# Designing a minibinder for a GAD-like domain-containing protein

The target is a GAD-like domain-containing protein from Gammaproteobacteria.

Target sequence: MNDEYLEFFLSKFGAPTDVVAATSEQVESYRGILPDRLLEYWQQLGFSGFQNGLFWITNPTDFEGVLESFLEETEFADYDHYHVIARSAYGELYLWGEKTGYSLSIIPHLNWIKTNKGSESDIAKGNQDVA

Starting binder: SSELARKLKEALAEALMNGATAEELVEIMKKYGVKGITKQIPVNLFEHFAVYVLLGGDPSGFSKVLDEFMDFSEIEDDDDN

Computed backbone of the complex, before any changes:
């Protein structure tokens, strides 16, 4: 696959480390839920770390409990169905919303929610600038 | 303010694509009048940029979505000087 975006990502973050291969069952269970491009990267890179653990591609299933517990007392529990698709060494969890796209991230140990309000607006307008 | 904010977003996005260091990004932000900058802001921008790319975002379009990850309302225009 000639993927300029994957090549760019690897040039900035280096080769994946601590790779856990994504199974076909895992990929297909998220088909239609997460963006196809992300699922392709699961197949190519696995659930893996980068830059000595600075950044991670996550298996959202591993974070369902943490995410549900964190959001249940917030207005976001009713906004969308969110999935943890990446995390940082600093404890930030990056979320994909099934209706709202890339609109939210959380830092559970600091009890912080960060909103990407433009993404919600862009998705409502047809989502052309987010992709 | 919106013209200066637009120029800053373009400068940051270009610098990110060219592998700028956290210090270089801080210096760009200072040139445009952003206050209270720490190195954690550029690291967070790099991580949001990574997620954007993993989601299929075109790296050359990142400047259009930078408002989502950083508040540019603090950027003063010429009539504040």
């Amino acid at each position: 696959m000639n993927d300029e975006y994957l090549e760019f990502f690897l040039s900035k973050f280096g080769a994946p480390t601590d790779v856990v291969a994504a199974t076909s069952e895992q990929v297909e269970s998220y088909r239609g839920i997460l963006p196809d491009r992300l699922l392709e990267y699961w197949q190519q890179l696995g659930f893996s770390g980068f830059q000595n653990g600075l950044f991670w591609i996550t298996n959202p299933t591993d974070f369902e409990g943490v995410l549900e517990s964190f959001l249940e007392e917030t207005e976001f529990a009713d906004y969308d169905h969110y999935h943890v698709i990446a995390r940082s060494a600093y404890g930030e969890l990056y979320l994909w919303g099934e209706k709202t796209g890339y609109s939210l991230s959380i830092i559970p140990h600091l009890n912080w929610i960060k909103t990407n309000k433009g993404s919600e607006s862009d998705i409502a307008k047809g989502n052309q600038d987010v992709a | 303010s919106s013209e200066l904010a637009r120029k800053l977003k373009e400068a940051l996005a270009e610098a990110l694509m060219n592998g700028a260091t956290a210090e270089e990004l801080v210096e760009i932000m200072k040139k445009y009048g952003v206050k209270g900058i720490t190195k954690q802001i550029p690291v967070n921008l790099f991580e949001h940029f990574a997620v954007y790319v993993l989601l299929g975002g075109d790296p050359s379009g990142f400047s259009k979505v930078l408002d989502e990850f950083m508040d540019f309302s603090e950027i003063e225009d010429d009539d504040d000087n």

All structures and binding outcomes here are predicted by computer rather than measured.

## Mutant 1

Q: What happens when binder Phe49 changes to His and Leu55 to Asn?

A: The mutant ranks far lower than the starting design. Originally, Phe49 rests against target Phe8, and Leu55 against target Pro35, Ile85, Trp96 and Tyr102. No reliable complex is predicted afterward. Polar side chains probably suit these greasy surfaces poorly, though either substitution could be responsible.

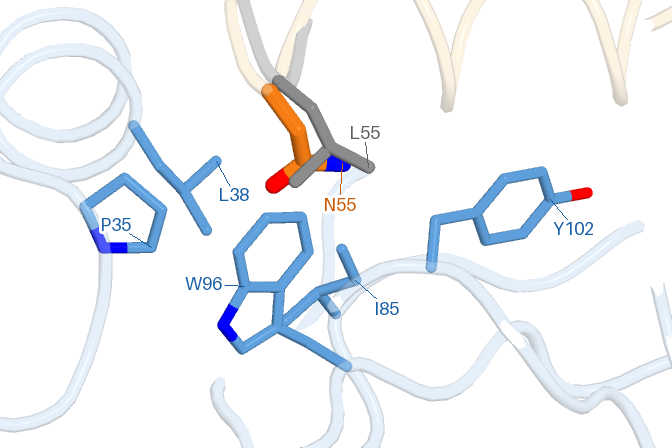
Leu55 to Asn, with the old side chain gray, the new one orange, and target residues including Pro35, Trp96 and Tyr102 blue. The close-ups each come from a single predicted structure, whose polar contacts are dashed; the text follows the consensus of the predictions, so the two can differ.

## Mutant 2

Q: What about binder Leu54 to Val with Pro59 to Ala?

A: This ranks lower, and its placement is uncertain. In the starting design, Leu54 meets target Phe9, Tyr41, Phe55 and Ile57, while Pro59 meets target Tyr5 and Phe8. The smaller replacements may leave gaps.

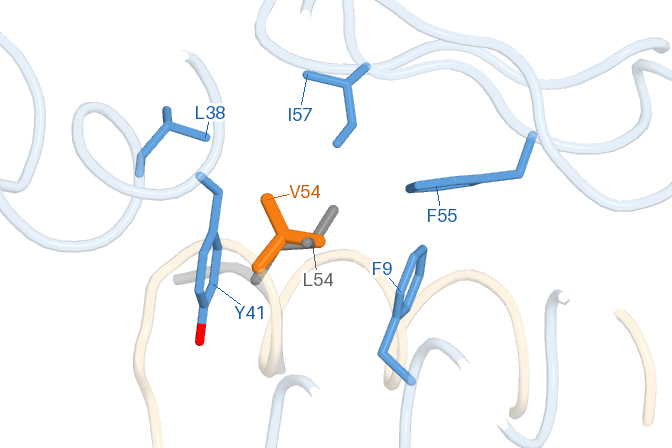
Leu54 to Val among target Phe9, Tyr41, Phe55 and Ile57.

## Mutant 3

Q: How do binder Leu54 to Trp and Gly56 to Met fare?

A: By the model, binding is far less likely, and no dependable pose emerges. Tryptophan may overfill the site Leu54 occupies. Alternatively, methionine may strain the loop at Gly56, which only grazes target Tyr5 and Arg37.

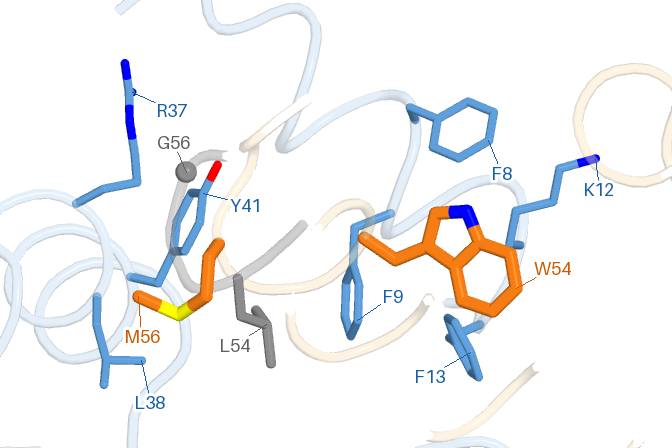
Leu54 to Trp and Gly56 to Met, overlaid on the earlier pose, near target Phe9, Arg37 and Tyr41.

## Mutant 4

Q: What does binder Gly57 to Arg do?

A: It ranks higher and becomes the best design so far. This loop glycine only brushes target Tyr5, while arginine also brushes target Trp96 and Tyr102. Binder Glu47 gains a hydrogen bond to target Ser88, but binder Leu55 leaves target Ile85, and binder Glu68 loses its hydrogen bonds to target Ser119. These mixed changes do not clearly explain the gain.

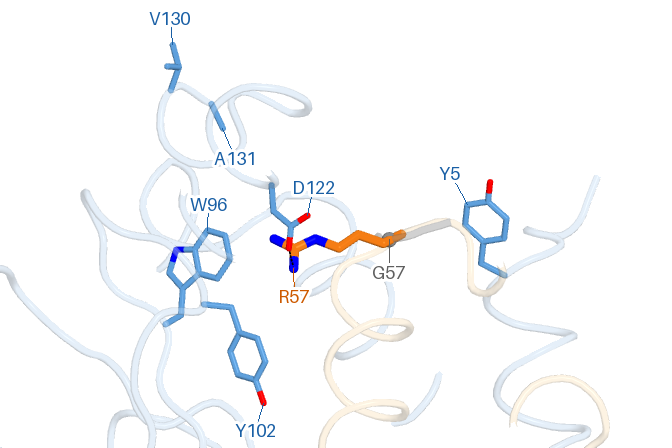
Gly57 to Arg near target Tyr5, Trp96 and Tyr102.

## Mutant 5

Q: What follows from binder Asn44 to Asp, Asp58 to Glu and Phe69 to Met?

A: The mutant ranks far lower than mutant 4 and cannot be placed reliably. Beforehand, Asn44 hydrogen-bonds to target Glu92 and Lys114, Asp58 touches target Tyr5, and Phe69 lies against target Tyr102 and Asn116. Disturbing any of these could account for the drop.

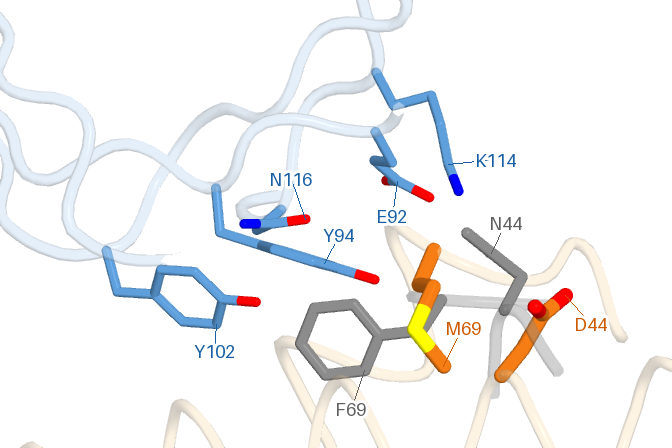
Phe69 to Met and Asn44 to Asp, with target Glu92, Tyr102, Lys114 and Asn116.

## Mutant 6

Q: How do binder Val43 to Ile, Phe46 to Arg and Val51 to Ile fare?

A: The mutant is more likely to bind, by the model, and all three substitutions in helix 3 carry forward. Ile51 keeps valine's contacts with target Phe55, Tyr94 and Tyr102 and adds Ala86. Arg46 stays on target Phe13 and now hydrogen-bonds to Gln51, while Ile43 stays on target Tyr90. Both lose target Leu54, and binder Glu47 loses its bond to target Ser88. Fuller packing and the new hydrogen bond may help, but neither is tested alone.

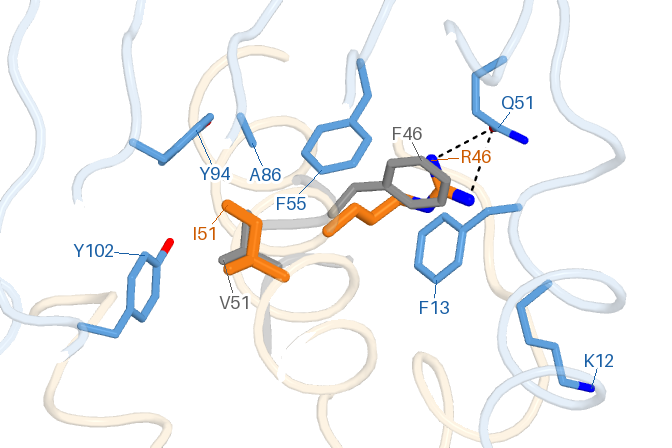
Val51 to Ile and Phe46 to Arg, with target Phe13, Gln51, Phe55 and Ala86.

## Mutant 7

Q: What about binder Asn18 to Asp, Ile51 to Trp and Leu55 to Met?

A: This ranks far lower than mutant 6. Trp51 gains target Ile85 but loses Tyr94, Met55 keeps target Trp96 but loses Tyr102, and position 18 still only skims target Lys12. Despite some new contacts elsewhere, binder Asn44 loses hydrogen bonds to target Tyr94 and Lys114. The bulky tryptophan may be shifting helix 3.

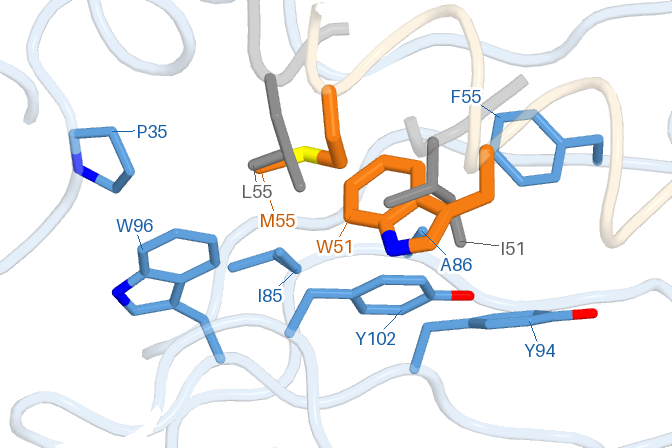
Ile51 to Trp and Leu55 to Met, with target Ile85, Tyr94, Trp96 and Tyr102.

## Mutant 8

Q: What follows from binder Asn44 to Glu and Val53 to Ile?

A: The pair ranks higher, giving a new best design so far. Position 44 trades hydrogen bonds to target Glu92, Tyr94 and Lys114 for a salt bridge with that lysine, although it sits against the like-charged Glu92. Ile53 meets target Tyr5, Phe8 and Phe9, as valine does, and binder Glu47 regains its bond to target Ser88. The gain could reflect charge pairing, snugger packing or both.

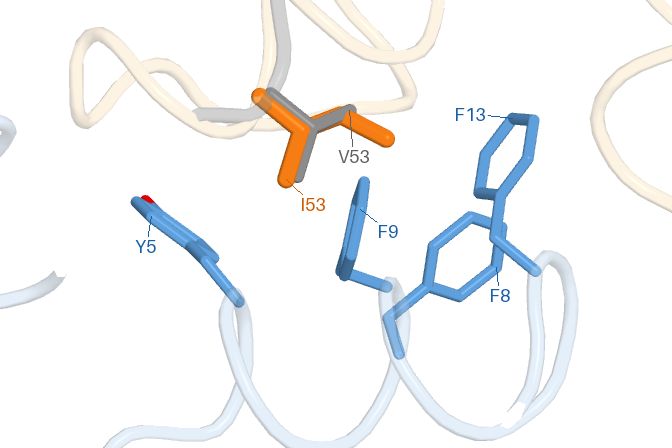
Val53 to Ile beside target Tyr5, Phe8 and Phe9.

## Mutant 9

Q: What happens with binder Ala50 to Gly and Asp71 to Gln?

A: Binding is far less likely than for mutant 8, by the model. Ala50 nestles against target Phe13 and Phe55, whereas glycine hardly reaches target Phe9 and Phe13. Hydrogen bonds to target Gln51 and Ser88 also disappear. Position 71 makes no lasting contact either way, so the likelier cause is glycine, which removes a methyl group and tends to loosen helices.

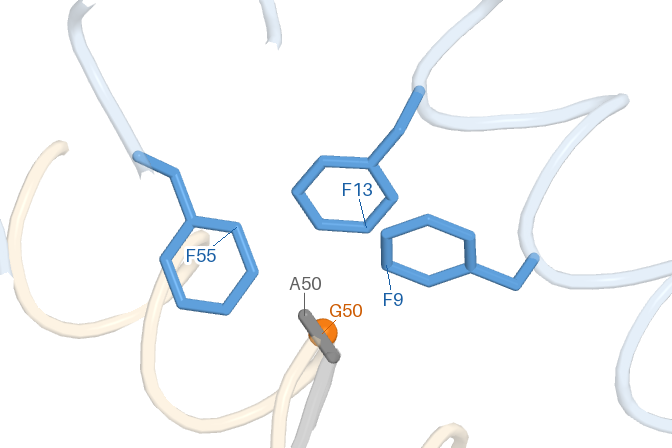
Ala50 to Gly near target Phe9, Phe13 and Phe55.

## Mutant 10

Q: How do binder Arg46 to Phe, Glu47 to Phe and Arg57 to Phe fare?

A: Together they rank far lower. Position 46 exchanges its hydrogen bond to target Gln51 for contact with Phe13. Phe47 adds contacts with target Leu54 and Tyr90 but forfeits hydrogen bonds to Ser88 and Tyr94. Position 57 remains peripheral. Extra aromatic packing apparently cannot replace what the charged side chains provide.

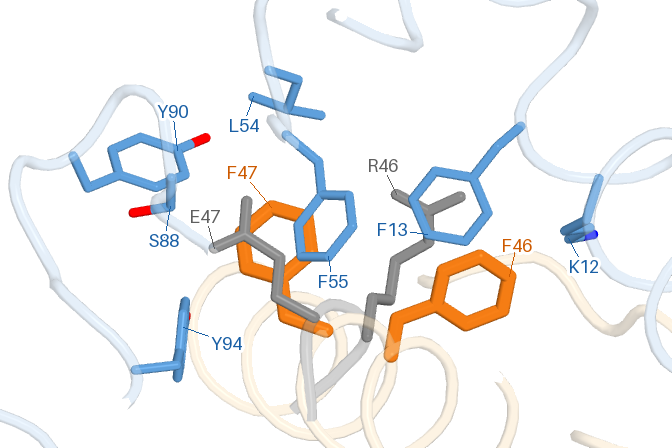
Glu47 to Phe and Arg46 to Phe, with target Phe13, Ser88, Tyr90 and Tyr94.

## Mutant 11

Q: What about binder Leu54 to Ile with Phe69 to Asn?

A: The mutant ranks far lower. Ile54 loses target Phe55 and picks up Leu38. In helix 4, Asn69 leaves target Tyr102 and hydrogen-bonds to the backbone of target Lys117. Each substitution gives up an aromatic partner, which may explain the result.

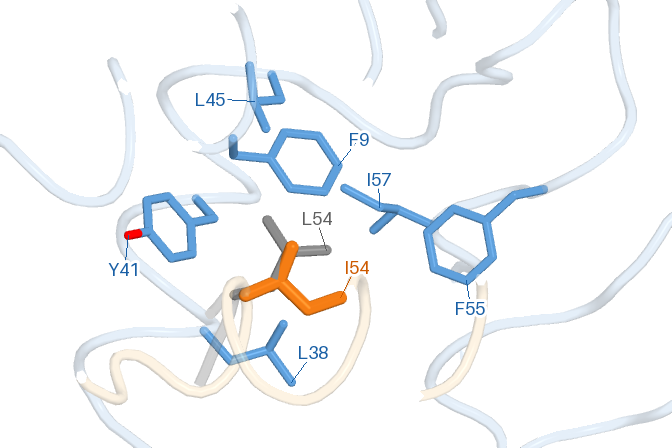
Leu54 to Ile among target Phe9, Leu38, Tyr41 and Phe55.

## Mutant 12

Q: What does binder Leu55 to Met do alone?

A: It ranks about the same, and leucine stays. Methionine keeps target Trp96 and Tyr102 but loses Pro35, and binder Glu47 loses its bond to target Ser88. A similarly sized hydrophobic residue seems acceptable here, suggesting that mutant 7's drop involves its other substitutions.

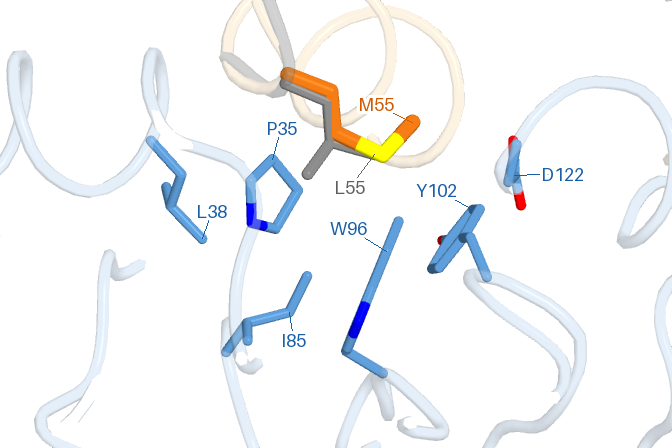
Leu55 to Met near target Pro35, Trp96 and Tyr102.

## Mutant 13

Q: What follows from binder Asn18 to Ser and Lys39 to Ile?

A: By the model, this mutant is far less likely to bind, and its pose is unresolved. Asn18, in helix 1, only grazes target Lys12, and Lys39, in a loop, has no consistent target partner. The contacts do not explain the drop.

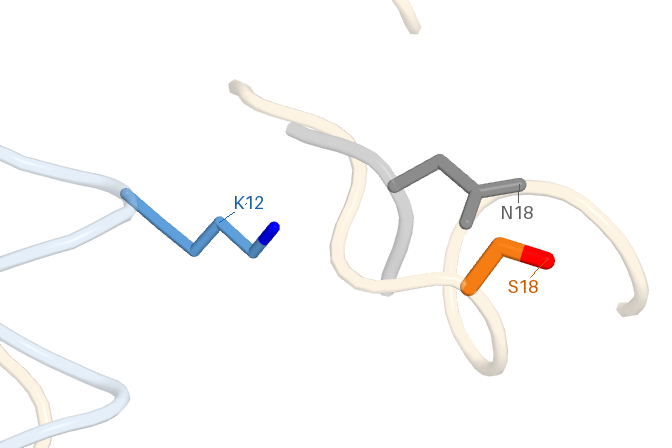
Asn18 to Ser, overlaid on the earlier pose, beside target Lys12.

## Mutant 14

Q: How do binder Ile51 to Arg, Ile53 to Met and Glu68 to Tyr fare?

A: They rank far lower, with no trustworthy complex. In the best design so far, both isoleucines face aromatic rings, while Glu68 touches target Asn116 and shares a backbone hydrogen bond with target Gly118. Burying a charge at position 51 is one plausible cause.

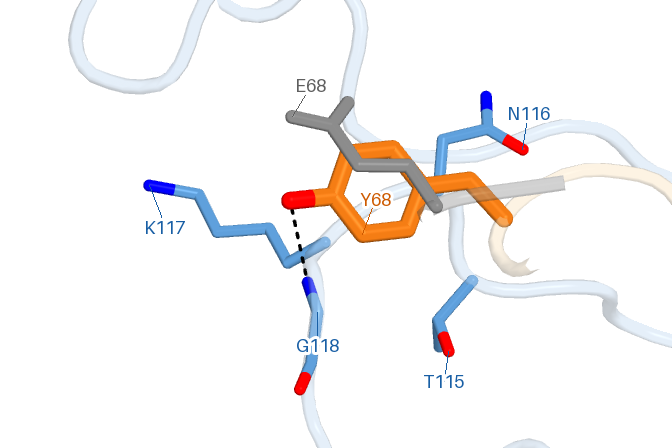
Glu68 to Tyr near target Asn116, Lys117 and Gly118.

## Mutant 15

Q: What does binder Glu44 to Tyr do?

A: It ranks lower. Tyrosine still touches target Glu92 but cannot form the salt bridge with Lys114, probably the main cost. Binder Glu47 also loses its bond to target Ser88, though mutant 12 tolerates that loss.

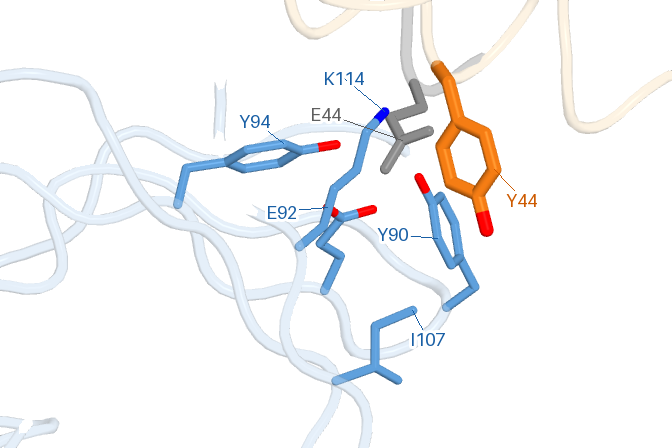
Glu44 to Tyr near target Glu92 and Lys114.

## Mutant 16

Q: What about binder Ile43 to Ser with Phe49 to Ile?

A: The pair ranks far lower, and no convincing pose is found. Beforehand, Ile43 leans on target Tyr90, and Phe49 on target Phe8 and Phe13. The smaller replacements may cover these rings poorly.

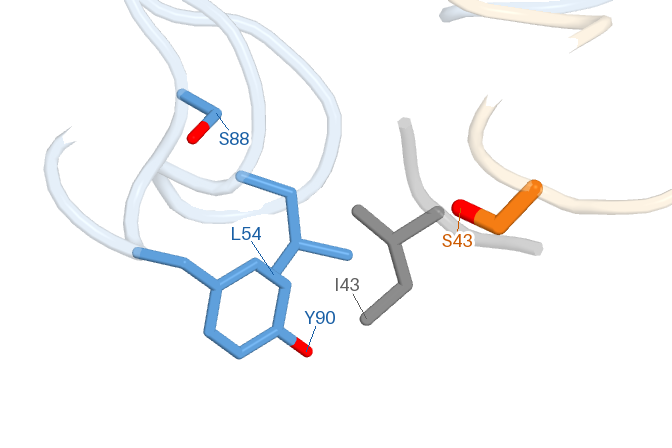
Ile43 to Ser near target Leu54, Ser88 and Tyr90.

## The resulting design

Mutant 8 is the overall best and ranks far higher than the start. It carries Val43 to Ile, Asn44 to Glu, Phe46 to Arg, Val51 to Ile, Val53 to Ile and Gly57 to Arg.

Final binder: SSELARKLKEALAEALMNGATAEELVEIMKKYGVKGITKQIPIELREHFAIYILLGRDPSGFSKVLDEFMDFSEIEDDDDN

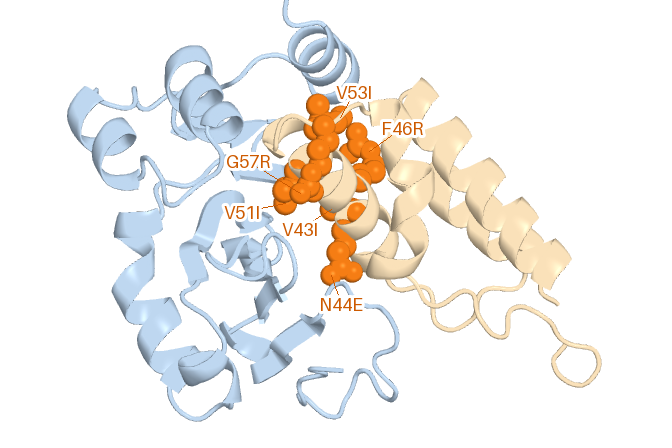
The final complex, with the target pale blue, the binder pale orange and the substituted side chains as orange spheres.

## What this target wants

The predictions favor a hydrophobic face on binder helix 3, fitted to the target's aromatic residues. That means Phe49 against target Phe8 and Phe13, a small Ala50, isoleucines at 51 and 53, and Leu54 among target Phe9, Tyr41, Phe55 and Ile57. Binder position 55 accepts leucine or methionine. At the flanks, binder Ile43 covers target Tyr90, and binder Phe69 covers target Tyr102.

They also favor matched polar partners: binder Glu44 with target Lys114, binder Arg46 with target Gln51, and binder Glu47 with target Tyr94. Arginine ranks above glycine at binder position 57, for unclear reasons.

The predictions argue against putting polar or very bulky residues on the hydrophobic face, placing glycine at 50, replacing binder Leu54, or swapping the charged contacts for aromatics. Most of these cautions come from combined substitutions, so the blame on any one position remains an inference.